Engineer: The surface our nanobody covers is a helix and a neighbouring strand on UPF0102 protein HKBW3S34_00748, from Candidatus Hakubella thermalkaliphila.

The target: MDMALSKGARGELLARQFLAQNGYTIIHTNYRCKIGEIDIIALRGETLSFVEVRSRYSSTVCHPLESVDWIKQWKIKRIAELFLSRNGKYGHLKVRFDIVTILQEGQRRTLQHIPDAFR

The starting binder: DVQLVESGGGLVQPGGSLRLSCAASGRTSSIATMGWFRQAPGKAREFVVAINRGGLTFDAVSLEGRFTISRDNAKNTVYLQINSLRPEDTAVYYCASATGGFNIITDDESVYDYWGQGTLVTVSS

A model of the two together, with the target as the first chain:
């Protein structure tokens, strides 16, 4: 009724928890600028990952796995460039663009982490 | 073709810790994911934690990080470290394994093909 997380926000929370459980330090969530937004920026080792989260639910079955919205890929790369220009301390890191997919079917969850999903 | 043997269960007091082991044998090179499930008396079996071949882990969030999985590849063994034990953690703990994708992990028990016999953990009140 009032204070429940949206399905998208719940998926992003699960993705963040999943990455943290796997040794990523979460640098930002929902990093926004005029160009758009990156869902998660995370660091592990010498790699800085800009992560797009895709959530699907069994009641919402017609969402294809994306072939990509190449426009969104392009925007994410531009946002990442802006982030790096404003945060020079990360400039030496390898940059990677990842997708985390979460399929929820009732209480069952299947997660997929696709590192280096696009360039 | 894969055999899984759990060990390490027993009686512990609330607030204690316990380490379970699951040794895999047979065609262990086909294992992509290993996980722990538990079944309390009178309840459905529930997911606890898993680790896949790529080293990614996935925990049941409701268990508040008290359950940690680790892997010893040389021994083909996974471990479950259980901390801050509570009476509601009393259950038979099952090790399970699945073939599958390198970068996928799931709490869906129907994906797990091989199961151990289970080891009982009792937390006294």
């Amino acid at each position: 009724m009032d204070m429940a997380l949206s399905k998208g926000a719940r998926g992003e929370l699960l993705a963040r928890q999943f990455l943290a459980q796997n040794g990523y330090t979460i640098i930002h969530t929902n990093y926004r600028c005029k160009i758009g937004e990156i869902d998660i920026i995370a660091l592990r080792g010498e790699t800085l990952s800009f992560v797009e989260v895709r959530s699907r639910y069994s009641s919402t079955v017609c969402h294809p796995l994306e072939s990509v919205d190449w426009i969104k890929q392009w925007k994410i790369k531009r946002i990442a460039e802006l982030f790096l220009s404003r945060n020079g301390k990360y400039g030496h890191l390898k940059v990677r663009f990842d997708i985390v997919t979460i399929l929820q079917e009732g209480q069952r969850r299947t997660l997929q982490h696709i590192p280096d999903a696009f360039r | 073709d894969v055999q899984l043997v759990e060990s390490g269960g027993g009686l512990v007091q609330p607030g204690g810790s316990l380490r379970l082991s699951c040794a895999a044998s047979g065609r262990t090179s086909s294992i992509a994911t290993m996980g722990w499930f538990r079944q309390a008396p009178g309840k459905a079996r529930e997911f606890v934690v898993a680790i896949n071949r790529g080293g990614l882990t996935f925990d049941a969030v409701s268990l508040e990080g008290r359950f940690t999985i680790s892997r010893d590849n040389a021994k083909n063994t996974v471990y479950l470290q259980i901390n801050s034990l509570r009476p509601e953690d009393t259950a038979v703990y099952y090790c399970a394994s699945a073939t599958g994708g390198f970068n996928i992990i799931t709490d869906d028990e129907s994906v797990y093909d091989y199961w151990g016999q289970g080891t009982l953990v009792t937390v006294s009140s």

How do they meet?

Analyst: Every structure and binding effect discussed here is computed, not measured. The binder's CDR2 loop covers target Phe18, Gln21 and Asn22 on the helix, while CDR3 pairs its backbone with target Arg109 and Leu111 on the strand. Numbering is sequential along each chain, with no antibody scheme.

Engineer: What's the likely effect of leucine in place of both Phe58 and Ile104 in the binder?

Analyst: Likely a gain in binding. Leu58 gives up target Phe18 but still touches target Arg109 and Leu111, while position 104 moves from target Gln112 to Thr110. Binder Asp59 gains a backbone hydrogen bond to target Arg109, perhaps because its smaller neighbour lets the loop settle. This becomes the parent sequence, the base for further mutations.

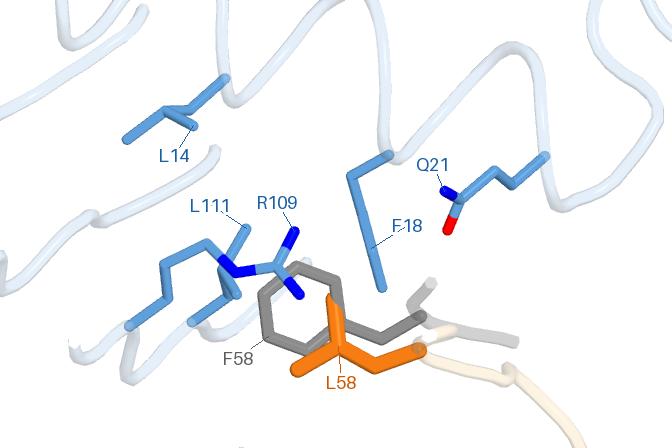
Leucine in place of Phe58, near target Phe18, Arg109 and Leu111, with the old side chain gray, the new orange and the target's residues blue. In every panel, a dashed line is a polar contact in that particular model; the discussion ignores those that don't recur across predictions.

Engineer: Say we put proline in place of Gly101 and phenylalanine in place of both Leu104 and Thr106. Gain, loss or no real change?

Analyst: A large predicted loss, with no reliable placement on the target. Phenylalanine cannot reproduce Thr106's hydrogen bonds to target Arg109 and Thr110, and proline may distort the loop.

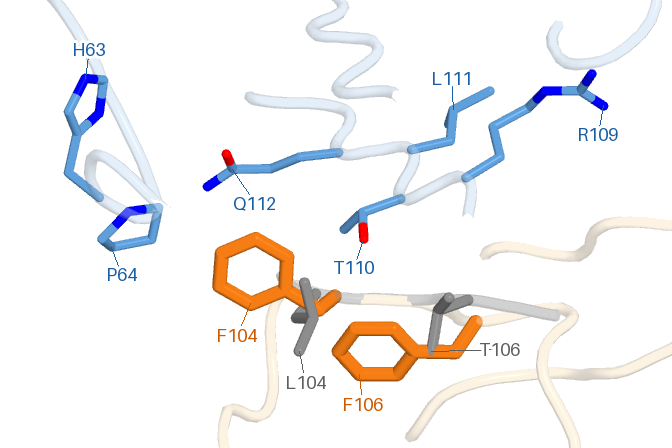
Phenylalanine in place of Leu104 and Thr106, near target Arg109, Thr110 and Gln112.

Engineer: With arginine in place of Phe102 and serine in place of Thr106, does binding match, exceed or fall short of the parent's?

Analyst: It's predicted to exceed it, so both carry forward. Serine keeps the hydroxyl and threonine's contacts, while position 102 has no stable contact either way. Binder Leu58 and Leu104 pick up target Phe18 and Gln112 respectively, though binder Asn103 loses a hydrogen bond to target His113. Neither mutation can take sole credit.

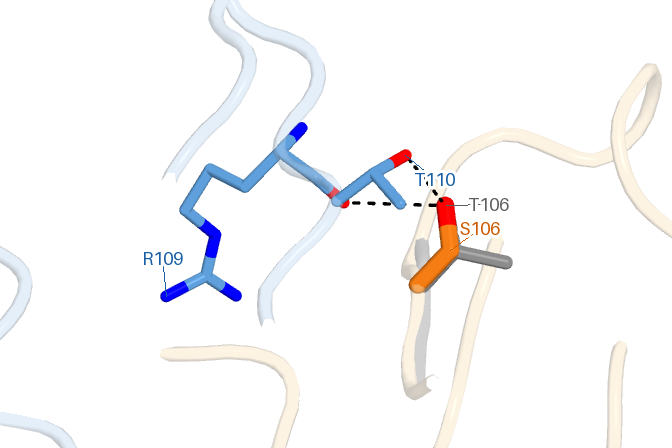
Serine in place of Thr106, beside target Arg109 and Thr110.

Engineer: Does affinity improve with phenylalanine in place of Leu56 and serine in place of Asp107?

Analyst: No, predicted affinity drops. Serine forfeits the salt bridge to target Arg109. The binder shifts, position 56 trades target Asn22 and His113 for Gln17 and Gln21, and binder Thr57 loses its hydrogen bonds to target Asn22.

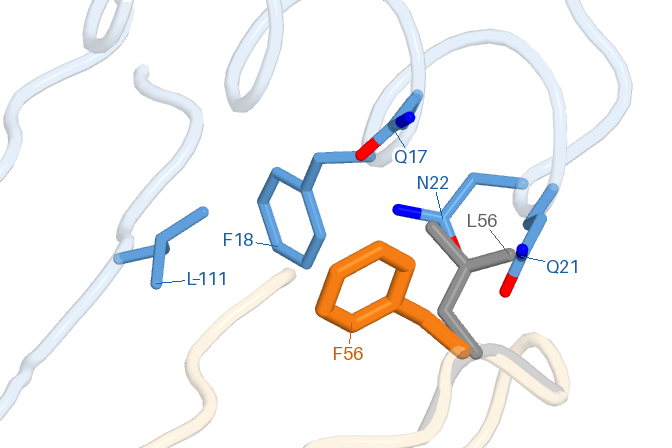
Phenylalanine in place of Leu56, near target Gln17, Phe18 and Gln21, with the old binder overlaid on the new pose.

Engineer: What should we expect from glutamate in place of Asp107 and tryptophan in place of Asp108?

Analyst: Likely a large loss, with no trustworthy complex. The aspartates pair with target Arg109 and Arg108. Tryptophan removes one charge, and the longer glutamate may misplace the other.

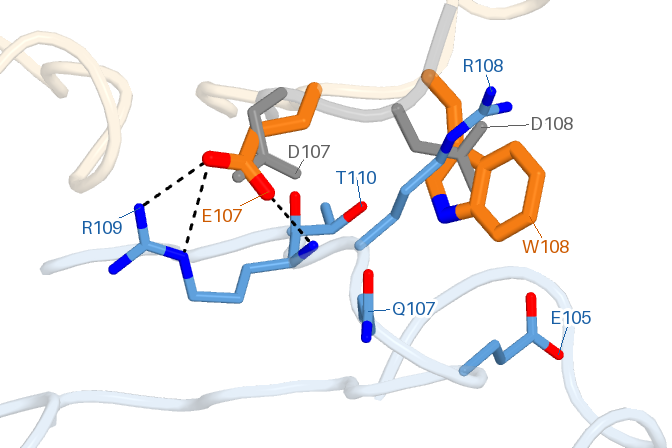
Glutamate in place of Asp107 and tryptophan in place of Asp108, near target Arg108 and Arg109.

Engineer: Suppose we put aspartate in place of Asn52, serine in place of Asp107 and phenylalanine in place of Val111. Gain or loss?

Analyst: A large computed loss, and the binder's position is uncertain. Asp107's salt bridge goes, and a bulky ring may fit poorly where valine only grazes target Thr110.

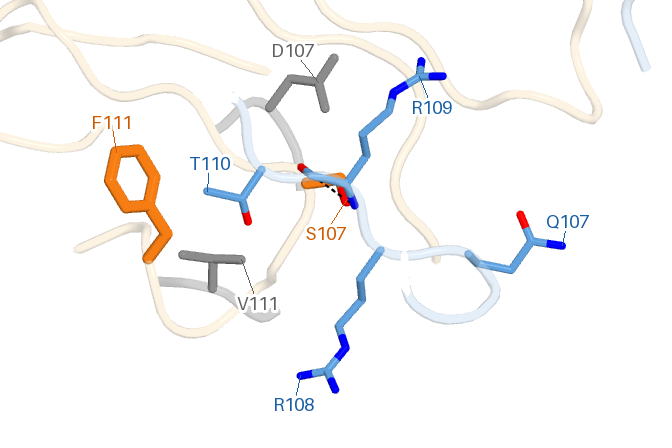
Serine in place of Asp107 and phenylalanine in place of Val111, near target Arg109 and Thr110.

Engineer: How does glutamine in place of Asp59, with tyrosine in place of Ile105, compare with the parent sequence?

Analyst: Predicted binding falls far short, without a credible docking. Ile105 rests against target Phe18 and Leu111 and pairs with the latter's backbone. Tyrosine may be too large for that hydrophobic spot, though the other mutation could contribute.

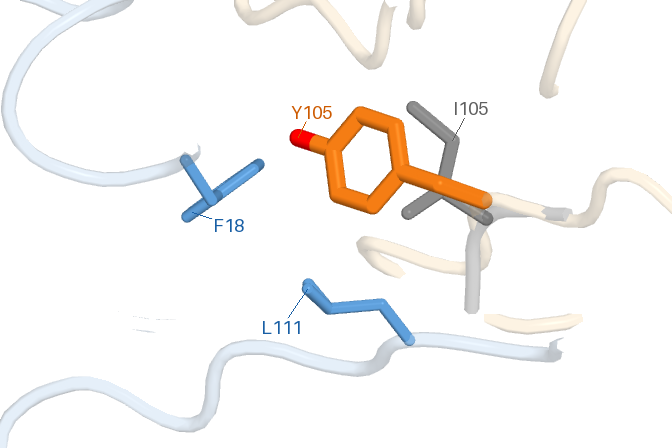
Tyrosine in place of Ile105, beside target Phe18 and Leu111.

Engineer: Is affinity better with aspartate in place of Asn52 and phenylalanine in place of both Leu56 and Val111?

Analyst: No, modelled affinity drops sharply. Asp52 gains a hydrogen bond to target Asn22 and Phe56 spreads over the helix. However, binder Thr57 loses a hydrogen bond to target Asn22, and binder Leu58 and Leu104 leave target Phe18 and Thr110. Phe111 makes no lasting contact.

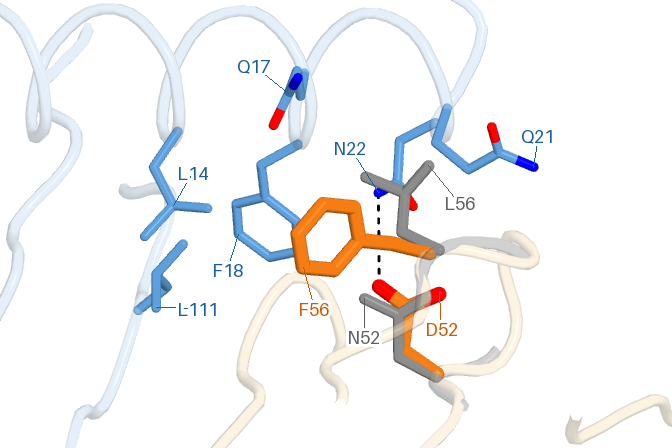
Phenylalanine in place of Leu56 and aspartate in place of Asn52, near target Phe18 and Asn22, with the old binder overlaid on the new pose.

Engineer: What's the likely effect of glutamate in place of Leu56 and glutamine in place of Asp107?

Analyst: Likely a large loss, with no dependable structure. Glutamate puts charge where leucine meets the nonpolar target Phe18, while glutamine removes the charge that suits target Arg109.

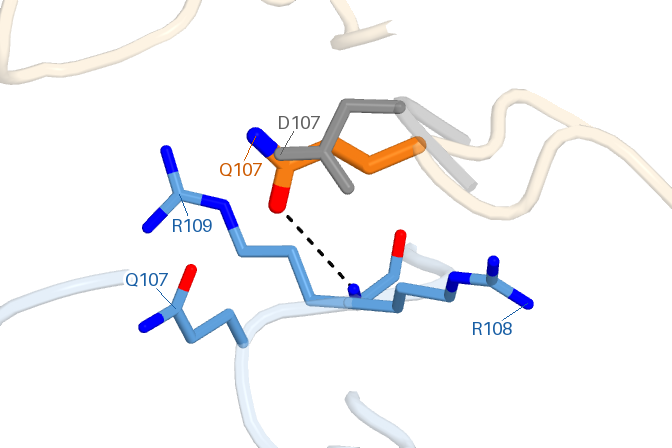
Glutamine in place of Asp107, near target Arg108 and Arg109.

Engineer: Say we put aspartate in place of Leu58, valine in place of Ser106 and glutamate in place of Asp107. Which way does binding go?

Analyst: Far down in the prediction, which leaves the arrangement unresolved. Aspartate probably suits target Phe18 and Leu111 poorly, and valine has no hydroxyl to offer target Thr110.

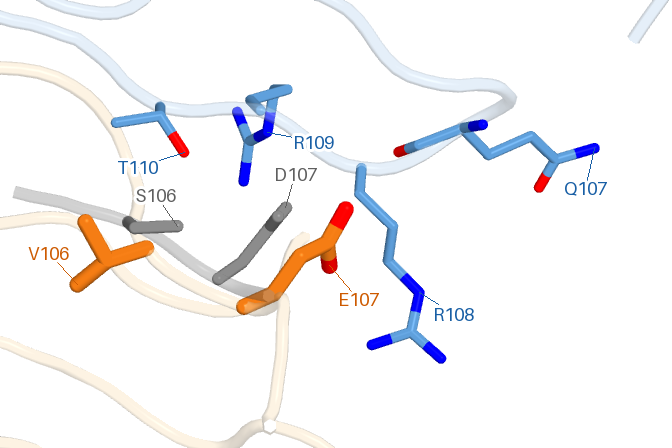
Glutamate in place of Asp107 and valine in place of Ser106, overlaid on the parent's pose near target Arg109 and Thr110.

Engineer: Is binding retained with threonine in place of Asn52, isoleucine in place of Ala98 and serine in place of Asp107?

Analyst: It's predicted to fall short. Positions 52 and 98 still lack stable contacts. Ser107 keeps the hydrogen bonds to target Arg109 but loses the salt bridge and packing, and new bonds elsewhere to target Gln112 and His113 apparently don't compensate.

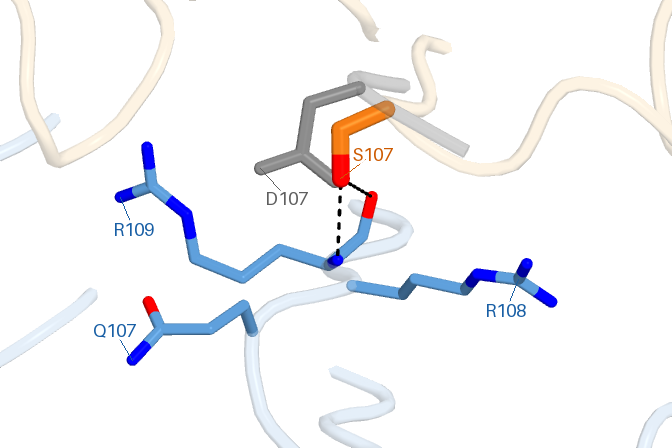
Serine in place of Asp107, near target Arg108 and Arg109.

Engineer: Does affinity improve with aspartate in place of Asn52, phenylalanine in place of Leu56 and serine in place of Asp107?

Analyst: Yes, predicted affinity improves, and this becomes the parent sequence. Asp52 bonds to target Asn22 as binder Thr57 lets go, and Phe56 covers target Leu14, Gln17, Phe18, Gln21 and Leu111. The backbones of binder Gly54 and Asn103 gain bonds to target Gln21 and His113, though Asp107's salt bridge is gone.

Only Asp52 separates this from round four, so it helps in this combination, perhaps by anchoring CDR2. Round eight, which keeps Asp107 and adds Phe111, shows that Asp52 and Phe56 don't guarantee a gain.

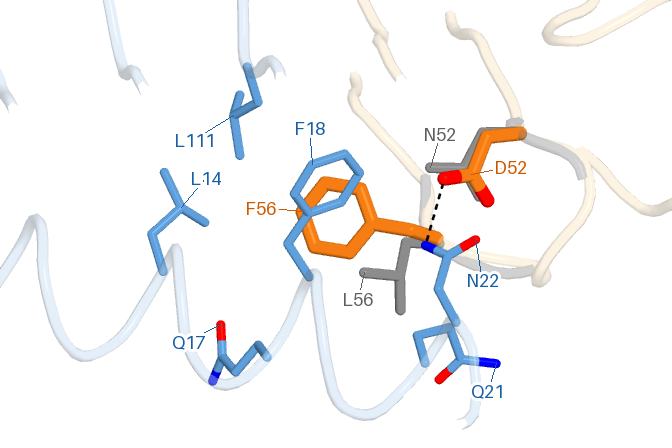
Phenylalanine in place of Leu56 and aspartate in place of Asn52, near target Leu14, Phe18 and Asn22, with the old binder overlaid on the new pose.

Engineer: What's likely with histidine in place of Arg53 and phenylalanine in place of Val111?

Analyst: Likely a large loss, with no convincing complex. Neither original residue holds the target steadily, so contacts don't explain it. Phe111 also appears in rounds six and eight, which makes it a suspect.

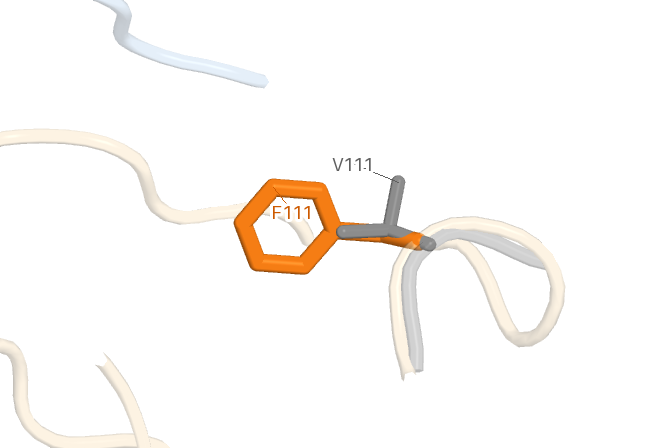
Phenylalanine in place of Val111, overlaid on the parent's pose.

Engineer: Suppose we put aspartate in place of both Leu58 and Ile105. Gain or loss?

Analyst: A large predicted loss, with no reliable docking. Leu58 lies against target Arg109, and Ile105 against target Phe18 and Leu111. Burying charge on that nonpolar pair is probably costly.

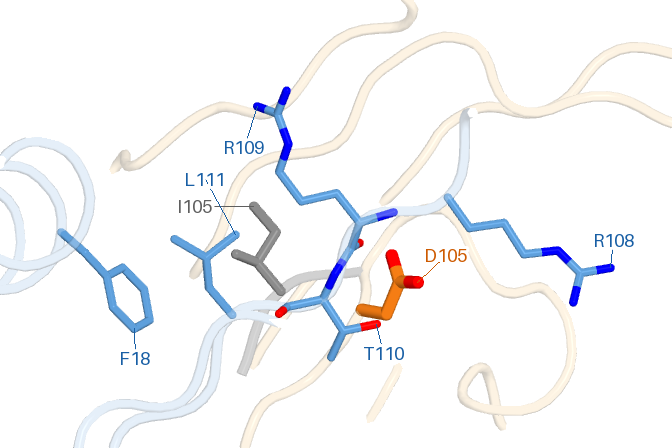
Aspartate in place of Ile105, overlaid on the parent's pose near target Phe18 and Leu111.

Engineer: With asparagine in place of both Asp52 and Ser107, does binding match, exceed or trail the parent's?

Analyst: It's predicted to trail far behind. Asn107 adds contacts with target Gln107 and Arg108, but position 52 loses its bond to target Asn22. Binder Gly54 and Phe56 also lose target Gln21 and Leu111 respectively, consistent with Asp52 anchoring the loop.

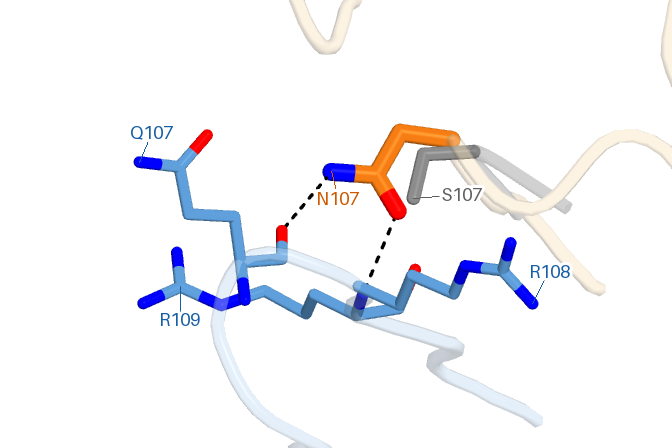
Asparagine in place of Ser107, near target Gln107, Arg108 and Arg109.

Engineer: Do serine in place of Asp52 and threonine in place of Gly55 improve affinity?

Analyst: No, computed affinity drops. Ser52 still bonds to target Asn22, and Thr55 gains a backbone bond to target Gln21 as binder Gly54 loses its own. That exchange explains little, though aspartate's charge or glycine's flexibility may matter.

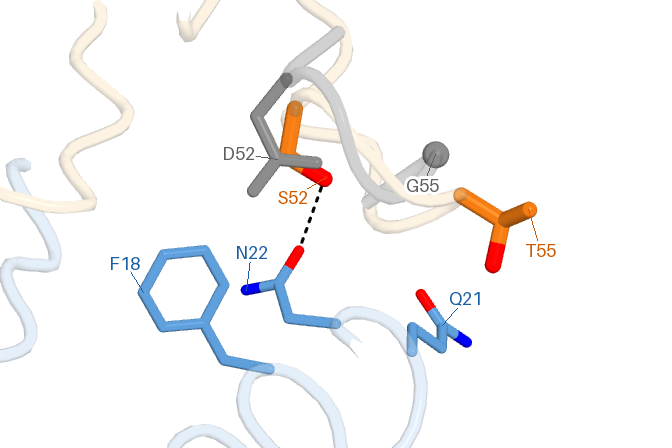
Serine in place of Asp52 and threonine in place of Gly55, near target Gln21 and Asn22.

Engineer: What's the likely effect of asparagine in place of Ala32 and arginine in place of Gly100?

Analyst: Likely a gain, and both are kept. Neither position has a stable target contact before or after. Binder Leu104 gains packing against target Thr110, so the effect may come indirectly through loop shape.

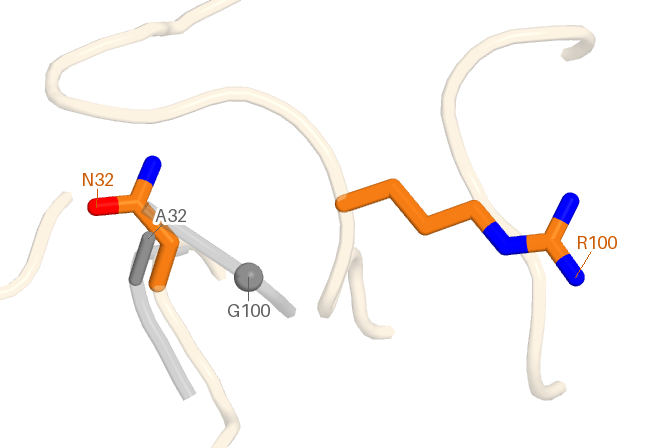
Asparagine in place of Ala32 and arginine in place of Gly100.

Engineer: Say we put tryptophan in place of Asp52 and isoleucine in place of Asn103. Gain, loss or no real change?

Analyst: A large predicted loss. Trp52 meets target Phe18 instead of bonding to target Asn22, and Ile103 touches target Thr110 and Gln112 instead of bonding to target His113. The new packing apparently cannot replace those hydrogen bonds.

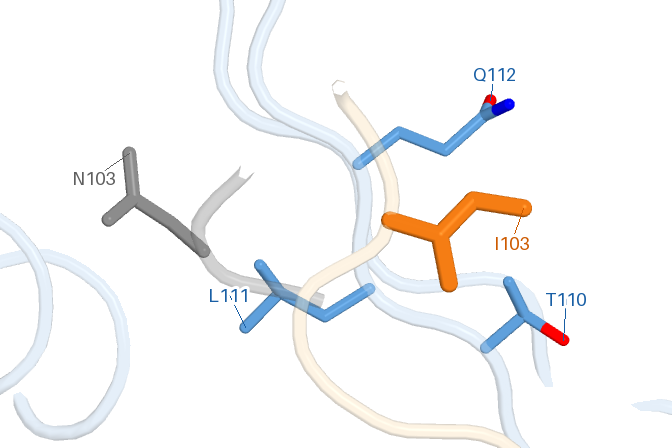
Isoleucine in place of Asn103, near target Thr110 and Gln112, with the old binder overlaid on the new pose.

Engineer: Which design comes out best?

Analyst: Round seventeen's, which also carries the mutations of rounds one, three and twelve and is predicted to bind far better than the start.

Its sequence: DVQLVESGGGLVQPGGSLRLSCAASGRTSSINTMGWFRQAPGKAREFVVAIDRGGFTLDAVSLEGRFTISRDNAKNTVYLQINSLRPEDTAVYYCASATRGRNLISSDESVYDYWGQGTLVTVSS

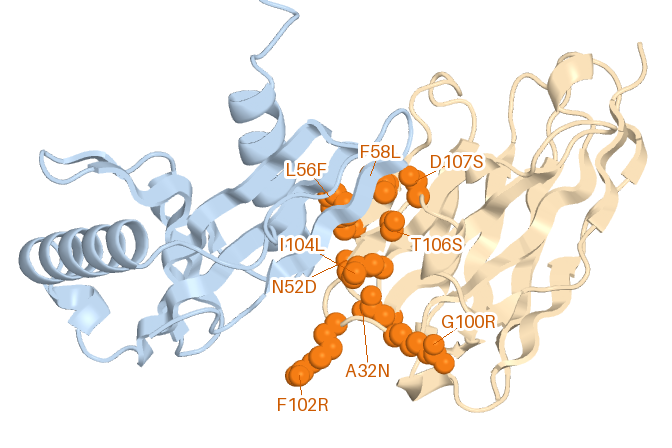
The final complex, with the target pale blue, the binder pale orange and side chains that differ from the start as orange spheres.

Engineer: So what does this target want from a binder?

Analyst: On the helix, the predictions favor binder Asp52 bonding to target Asn22, together with an aromatic Phe56 lying across target Phe18 and its neighbours. Along the strand, they favor aliphatic side chains at binder positions 58, 104 and 105, and backbone pairing through Asn103, Ile105 and Ser107. A small hydroxyl side chain at 106 suits target Thr110, and binder Asp108 stays beside target Arg108. Serine at 107 comes out ahead only alongside both Asp52 and Phe56.

They disfavor acids at binder positions 56, 58 and 105, rings at 52, 105 and 111, and nonpolar replacements at 103 and 106. Those mutations all come in combinations, so each warning is an inference.